The surface covered by this binder runs along an exposed strand of the target, with aromatic side chains and several loops on either side. The target is an SCP domain-containing protein from Rhizoctonia solani, and the binder is a 64-residue minibinder. Every structure and outcome we discuss is a computational prediction, with no measurement behind it.

Target sequence: MRQLSYASIFISSLATSACATPLSPVHTYTIRQENDYSDAHNSFRAQHGADGLTWSAELEAKAQNWANGCIFEHGSTGENLAAGTGDFSAAAAVKLWTDEIDQYDPNNPQPSHFTQVVWKSTTQLGCAVARCPAGTIYQEAESSYHVCEYAPPGNVIGEFPENVQK

Starting binder: MERRFRLESREEAEALAEALRKGLDHPLAKEVAEAIKSGFQVTVNRFTYDEDDEGDPYEVILTR

Here is the predicted structure of the unmutated complex.
């Protein structure tokens, strides 16, 4: 699947034919970052004994719908969120989550973004990013809002030893 | 240079998220506003666990 760059369309306000529904990933100017999210997850999972996640177009669409609302809240279970000002890439968001490995103690396991990223029984991933204007997540600045959806959800209390390998 | 702030309850996280959005007079939201003006990158992150979500940690990270 190709990532499309819309550099020539900085604000191409194409009149889309599907005005009554949320824009699909194939319409206007969603910058798809599937490989950035998937590669970061799966390279890290391979180091931690977990099979690679399969990208789900359904989870991606769910993530994009949620991100587009520019409200920093969870929309469902099985979800990692991050929103940053300035240049805040998909790879940087995943790194922020996986850096939490430094706080994970197998003898006293606690949920985190890291534990969801490496959750062995999770099999599917879908992520999206939205550029959120000032006055939405941060009053003073626009932000990149990353939403990742996981299925089956991880971070189930009592299931860490069989699902998280440090 | 990095500073991190962690909120443990959903109620605190929701109050901060609203304050960040609206520019309310909240101590941590004021820290964020000052950090943005000073050229910090500001990130917030959250994750889900267990359906009984009292523990919904909310983290703010200031990086320069």

At the outset, the binder's second strand pairs with the target's backbone, Val42 with Thr85, Val44 with Ala83 and Arg46 with Leu81. The following binder loop reaches the target's Thr77, Asn155 and Ile157, while two binder helices meet the target from Thr136 to Ala141. Each variant is compared with the parent sequence, the best design up to that point.

## Variant 1: L20I

L20I is predicted to be deleterious. Leu20, in the binder's first helix, makes a backbone hydrogen bond with the target's Gln139. Isoleucine could in principle keep that bond, yet no reliable binding pose emerges. The shape of leucine may matter for seating the helix.

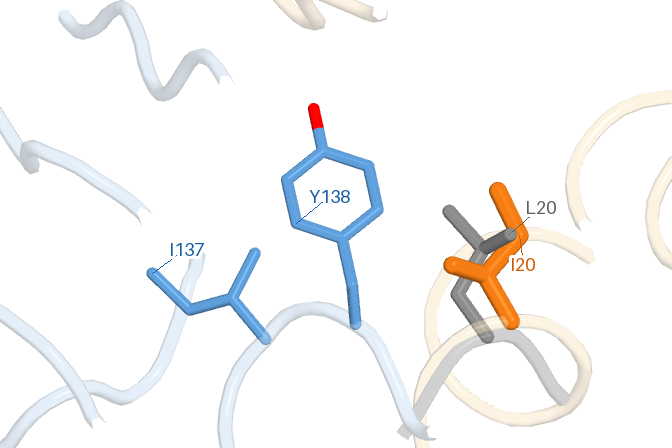
L20I beside target Ile137 and Tyr138, with the old side chain gray, the new one orange and target residues blue. Here and below, any dashes link polar atoms that lie close in one sampled model; the discussion ignores those that don't recur across predictions.

## Variant 2: L20F

Phenylalanine at the same position, L20F, is inferior by the score. The placement of the binder again becomes uncertain, and with it the bond to target Gln139. Both replacements are hydrophobic, so that property alone appears insufficient here.

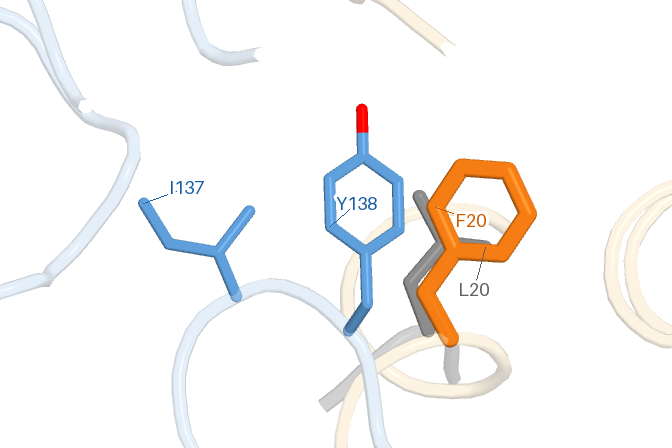
L20F with the target's Ile137 and Tyr138.

## Variant 3: F47W

F47W is predicted to be deleterious. Phe47 ends the binder's second strand, resting against target Pro111, Ser112 and His113 while its backbone bonds to His74. Tryptophan yields no dependable pose, perhaps because its double ring is too large for that space.

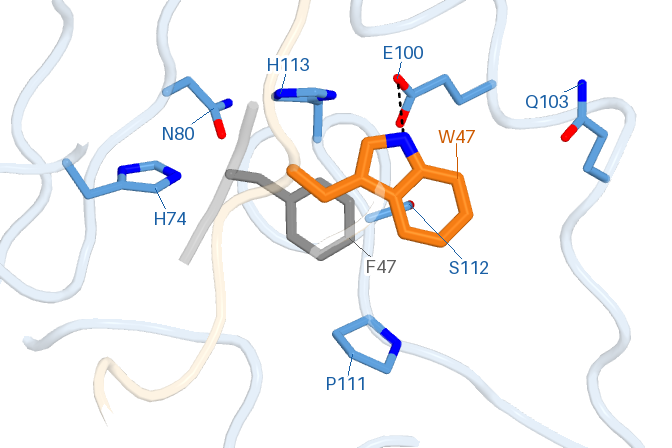
F47W among target residues including His74, Pro111, Ser112 and His113.

## Variant 4: F40L

By the score, F40L is far inferior. Phe40, in a binder loop, only grazes the target's Thr85, yet with leucine the complex is no longer modelled with confidence. So faint a contact does not explain the loss; the ring may support the binder's own fold.

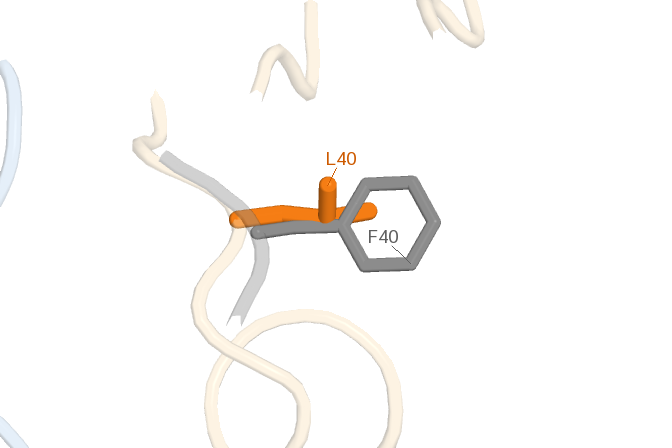
F40L laid onto the earlier pose, with no target residue near enough to draw.

## Variant 5: D50S

The loop edit D50S is predicted to be deleterious. The binder's Asp50 shares a backbone hydrogen bond with target Asn155 and lies against Ile157. Serine is shorter and uncharged, and may hold this loop less well, though its pose is too uncertain to tell.

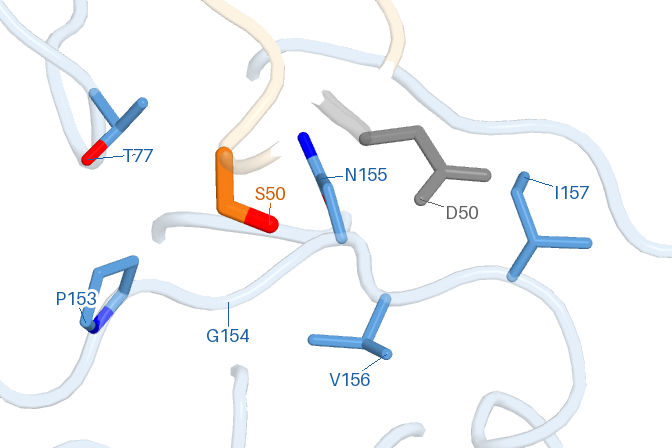
D50S laid onto the earlier pose, near target Asn155, Val156 and Ile157.

## Variant 6: L20Q+I36D

Together, L20Q+I36D are predicted to be strongly deleterious. In the parent sequence, Leu20 bonds to target Gln139, and Ile36, in the second helix, contacts target Ala141. Both hydrophobic side chains become polar, and no convincing pose remains. We cannot divide the blame between them.

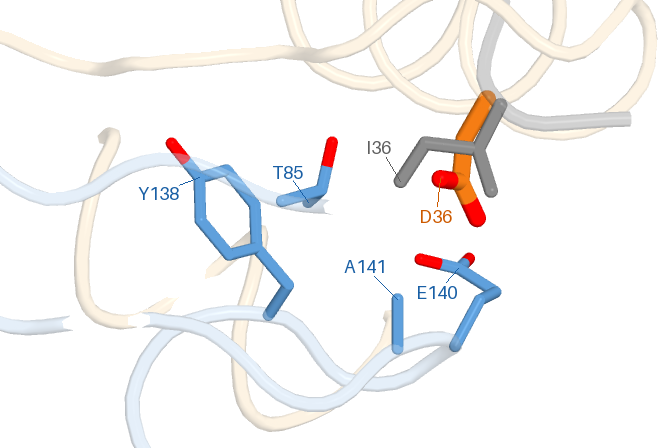
I36D laid onto the earlier pose, with target Thr85, Tyr138, Glu140 and Ala141.

## Variant 7: T43V+T48D

T43V+T48D is far superior by the score, and becomes the parent sequence. On the binder's second strand, valine replaces threonine's hydroxyl with a methyl group. It keeps target Gly84 and Phe88 and trades Ala83 for Leu96, a plausible match of nonpolar surfaces.

In the binder loop, Asp48 retains threonine's contacts with target His74 and Thr77, its side-chain bonds to the backbone of Gly78 and Glu79, and its backbone bond to Asn155. It adds packing on Gly78 but loses the backbone pairing with Glu79. A carboxylate is well suited to accepting bonds from backbone amides. Nearby, binder Asn45 gains a bond to target Trp97 and leaves Ala82, while binder Arg46 settles against Leu81. Neither edit can take the credit alone.

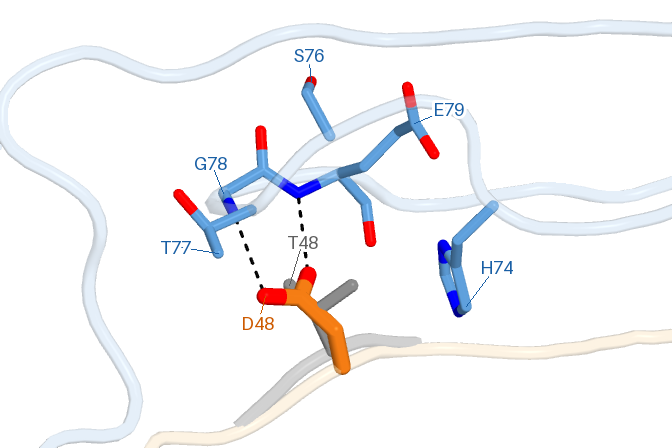
T48D with target His74, Ser76, Thr77, Gly78 and Glu79.

## Variant 8: V44I

V44I is predicted to be deleterious. At this central position of the binder strand, both residues touch target Phe72, Ala83 and Tyr138, and make the same backbone bonds. The contacts offer no explanation, although the extra carbon could crowd a space that valine already fills.

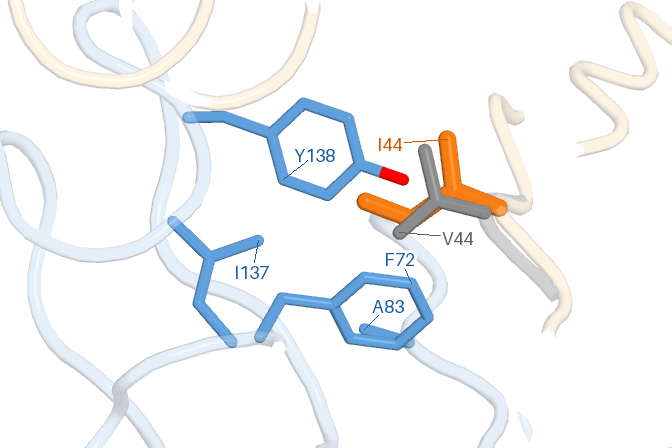
V44I amid target Phe72, Ala83, Ile137 and Tyr138.

## Variant 9: R21Y

With R21Y, the design is far inferior by the score. Arg21, in the binder's first helix, lies against target Thr136, whereas the tyrosine variant has no trustworthy pose. A rigid, neutral ring may be a poor substitute for a flexible, charged side chain here.

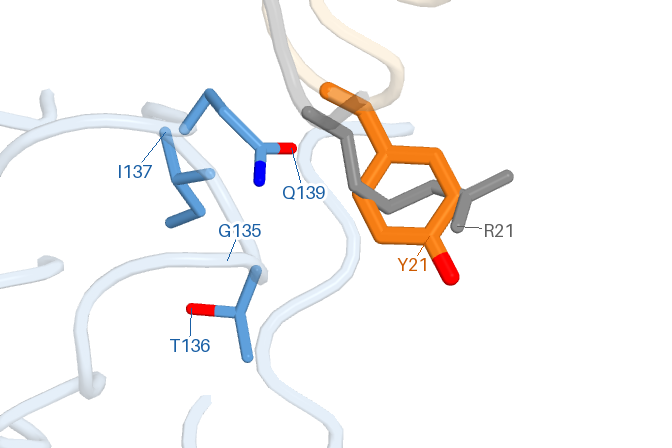
R21Y near target Gly135, Thr136, Ile137 and Gln139.

## Variant 10: N45A

N45A is predicted to be beneficial, and we carry it forward. Asn45, on the binder's second strand, hydrogen bonds to target Trp97 and His113. Alanine gives up both bonds and only brushes those residues and their neighbors, including Ala82 and Leu96. Binder Ile36 also gains contact with target Thr85. A small side chain may let the strand settle, or spare the cost of burying a polar amide.

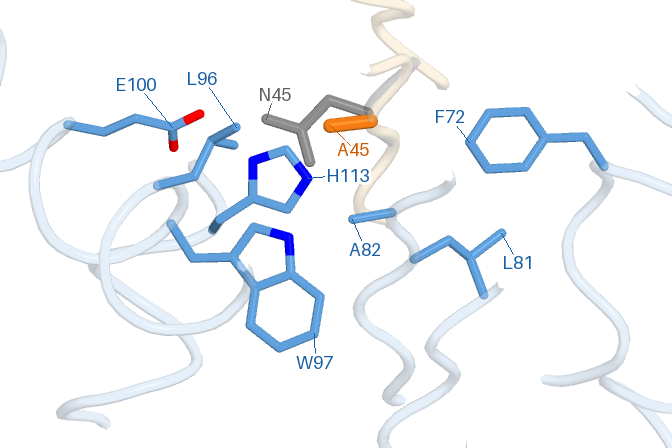
N45A with target residues including Ala82, Leu96, Trp97 and His113.

## Variant 11: A17S

A17S is superior by the score and joins the parent sequence. In the binder's first helix, alanine and serine alike make only a faint contact with target Phe72, while binder Arg46 loses its packing against His74. These changes do not account for the gain.

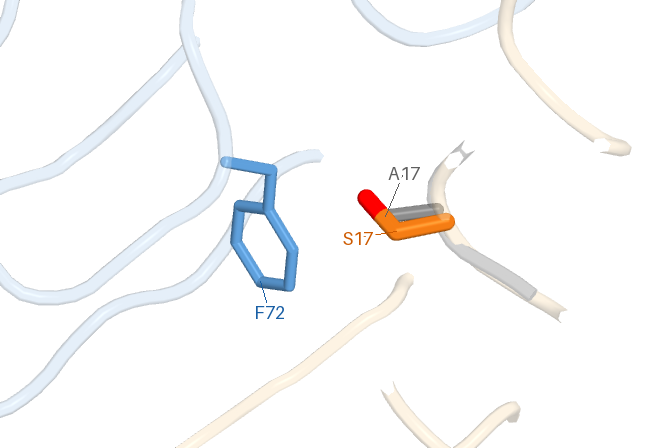
A17S next to the target's Phe72.

## Variant 12: V44I

V44I, now in the updated parent sequence, is again predicted to be deleterious. The binder's contacts with target Phe72, Ala83 and Tyr138 are unchanged once more. The same result in two backgrounds strengthens the case for valine, without revealing why.

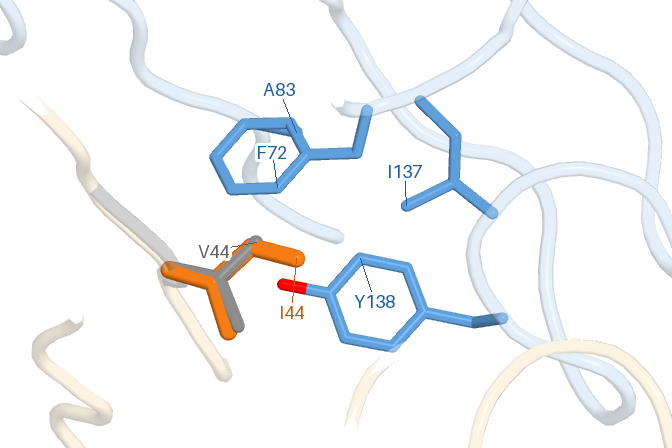
V44I with target Phe72, Ala83, Ile137 and Tyr138.

## Variant 13: Y49F

Y49F is predicted to be neutral, so tyrosine stays. Either ring, in this binder loop, lies against target Pro111, Asn155 and Ile157. We infer that the ring does the work and the hydroxyl adds little.

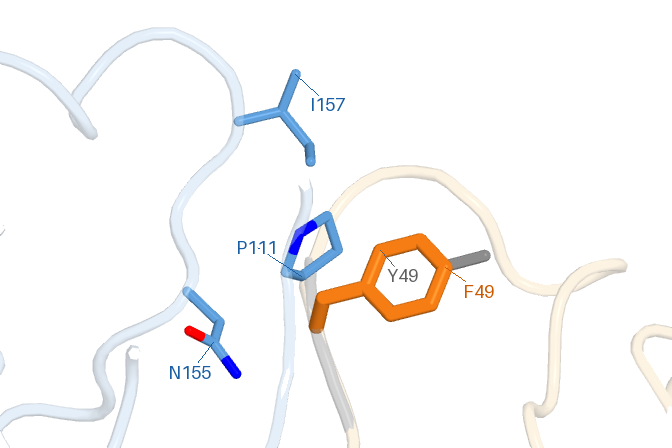
Y49F against target Pro111, Asn155 and Ile157.

## Variant 14: S17H

The score places S17H far below the parent sequence. Where the binder's serine just reaches target Phe72, histidine presses against it, and the binder shifts position. Since alanine and serine both fare better, the likely problem is bulk.

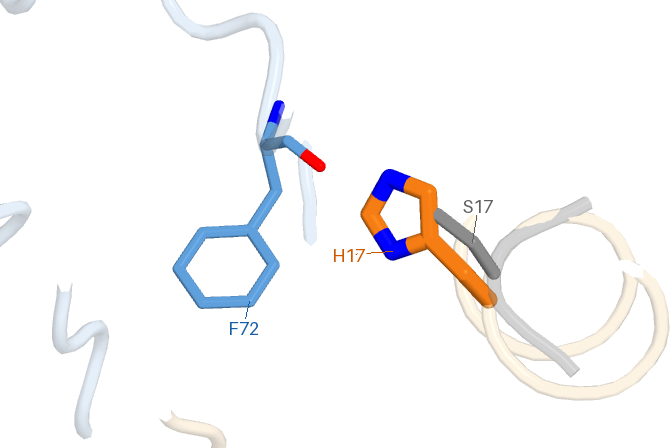
S17H and target Phe72, with the old binder laid onto the new pose.

## Variant 15: V32L

V32L is predicted to be deleterious. Val32, in the binder's second helix, rests on target Tyr138, but leucine finds no consistent partner. Binder Leu20, Ala45 and Glu51 gain contacts, while Ile36 loses target Ala141 and Val44 loses Ala83. The longer side chain seems to disturb the packing around Tyr138.

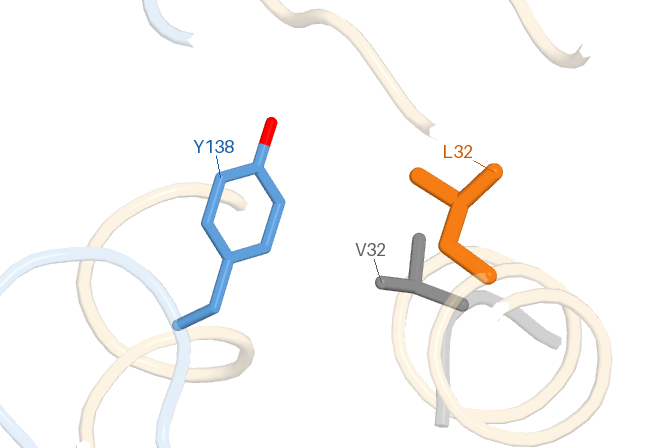
V32L beside the target's Tyr138.

## Variant 16: I61M

I61M is inferior by the score. Ile61, on the binder's third strand, touches target Leu96. Methionine keeps that contact and adds target Ala7 and Ser8, but the pose moves, and binder Phe5 and Phe40 also meet the target's N-terminal segment. These extra contacts bring no net benefit, and compact isoleucine may fit the original arrangement better.

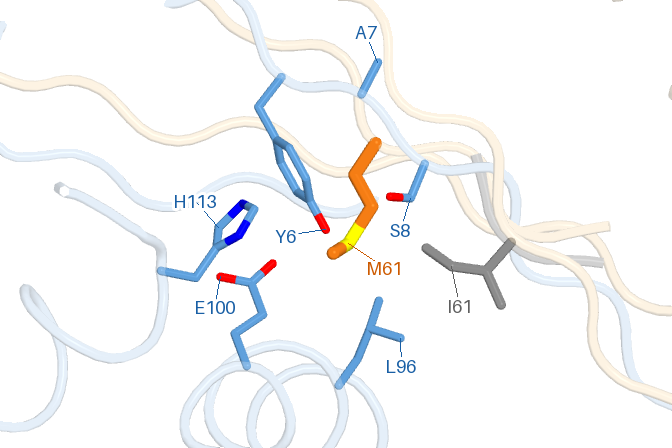
I61M with target residues including Ala7, Ser8 and Leu96, the old binder laid onto the new pose.

## Variant 17: D48G

D48G is predicted to be highly deleterious. Glycine removes the binder side chain that packs on target His74 and Thr77 and bonds to the backbone of Gly78 and Glu79. New backbone bonds to His74 and Glu79 appear, but binder positions 48 and 50 both lose their bonds to Asn155. The aspartate probably anchors a loop that glycine leaves too flexible, though this does not isolate its advantage over threonine.

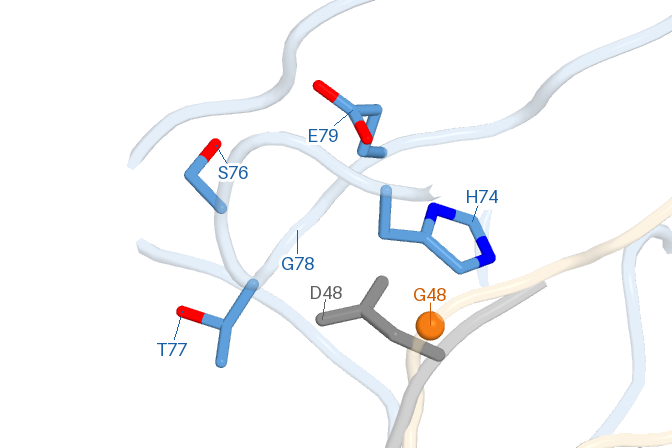
D48G beside target His74, Ser76, Thr77, Gly78 and Glu79.

## Variant 18: A33V

By the score, A33V is inferior. Ala33, in the binder's second helix, touches target Glu140 in the parent sequence. Valine does too, but binder Ile36 loses its own contact with that glutamate. The branched side chain may hold the helix away, and valine is also less suited to helices.

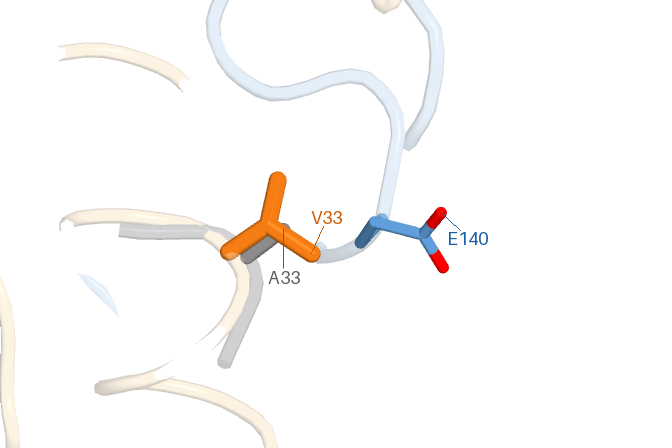
A33V against the target's Glu140.

## Variant 19: F40W

F40W is predicted to be beneficial, and is kept. Like phenylalanine, tryptophan in this binder loop scarcely reaches target Thr85, so direct contact does not explain the gain. Taken with the leucine result, it suggests that a large aromatic ring supports the binder just ahead of its pairing strand.

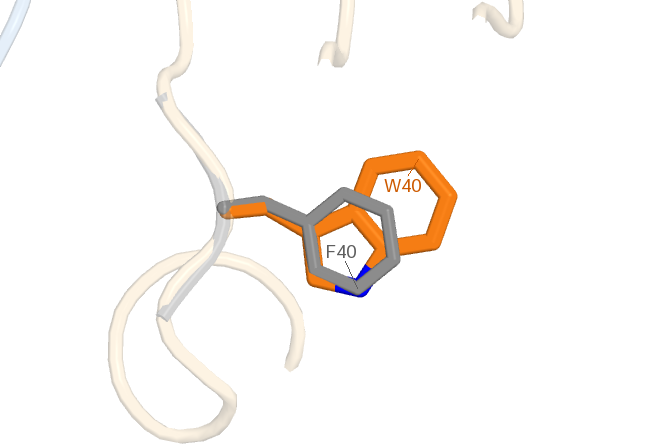
F40W, with no target residue close enough to be drawn.

## What this target wants

The best design carries A17S, F40W, T43V, N45A and T48D. It is far superior to the start by the score, and its interface is predicted with confidence.

Final binder: MERRFRLESREEAEALSEALRKGLDHPLAKEVAEAIKSGWQVVVARFDYDEDDEGDPYEVILTR

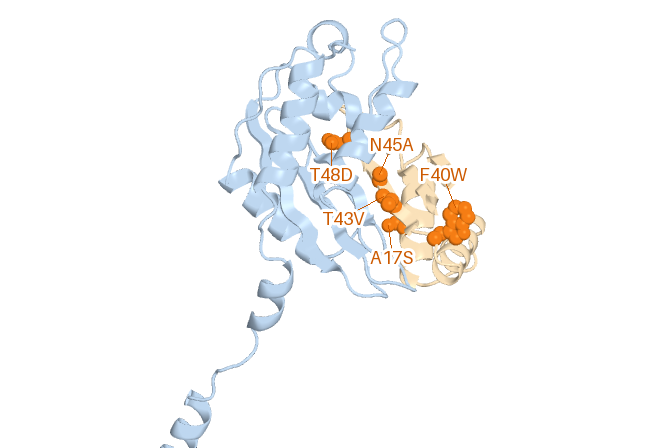
The final complex, with the target pale blue, the binder pale orange and side chains that differ from the start as orange spheres.

The predictions favor a binder strand whose positions 42, 44 and 46 pair with the target's Thr85, Ala83 and Leu81. Along it, they favor valine over isoleucine at 44, alanine over asparagine at 45, and phenylalanine over tryptophan at 47. Valine at 43 faces target Phe88 and Leu96, although it is tested only together with Asp48.

In the following binder loop, the favored residues are Asp48, bonding to the backbone of target Gly78 and Glu79, an aromatic ring at 49 against Pro111 and Ile157, and Asp50 alongside Asn155. Elsewhere on the binder, position 40 prefers a large aromatic and 61 prefers isoleucine to methionine.

On the binder's helices, the predictions favor keeping Leu20, Arg21, Val32, Ala33 and Ile36 against the target stretch from Thr136 to Ala141. Position 17 does best with a small serine, which in the final model bonds to the backbone of target Phe72.

The changes to avoid are added bulk at binder positions 17, 32, 33, 44 and 47, glycine at 48, and polar residues at 20 and 36 together. On this surface, the predictions appear to reward side chains that fit around the paired strand more than those that simply add contacts.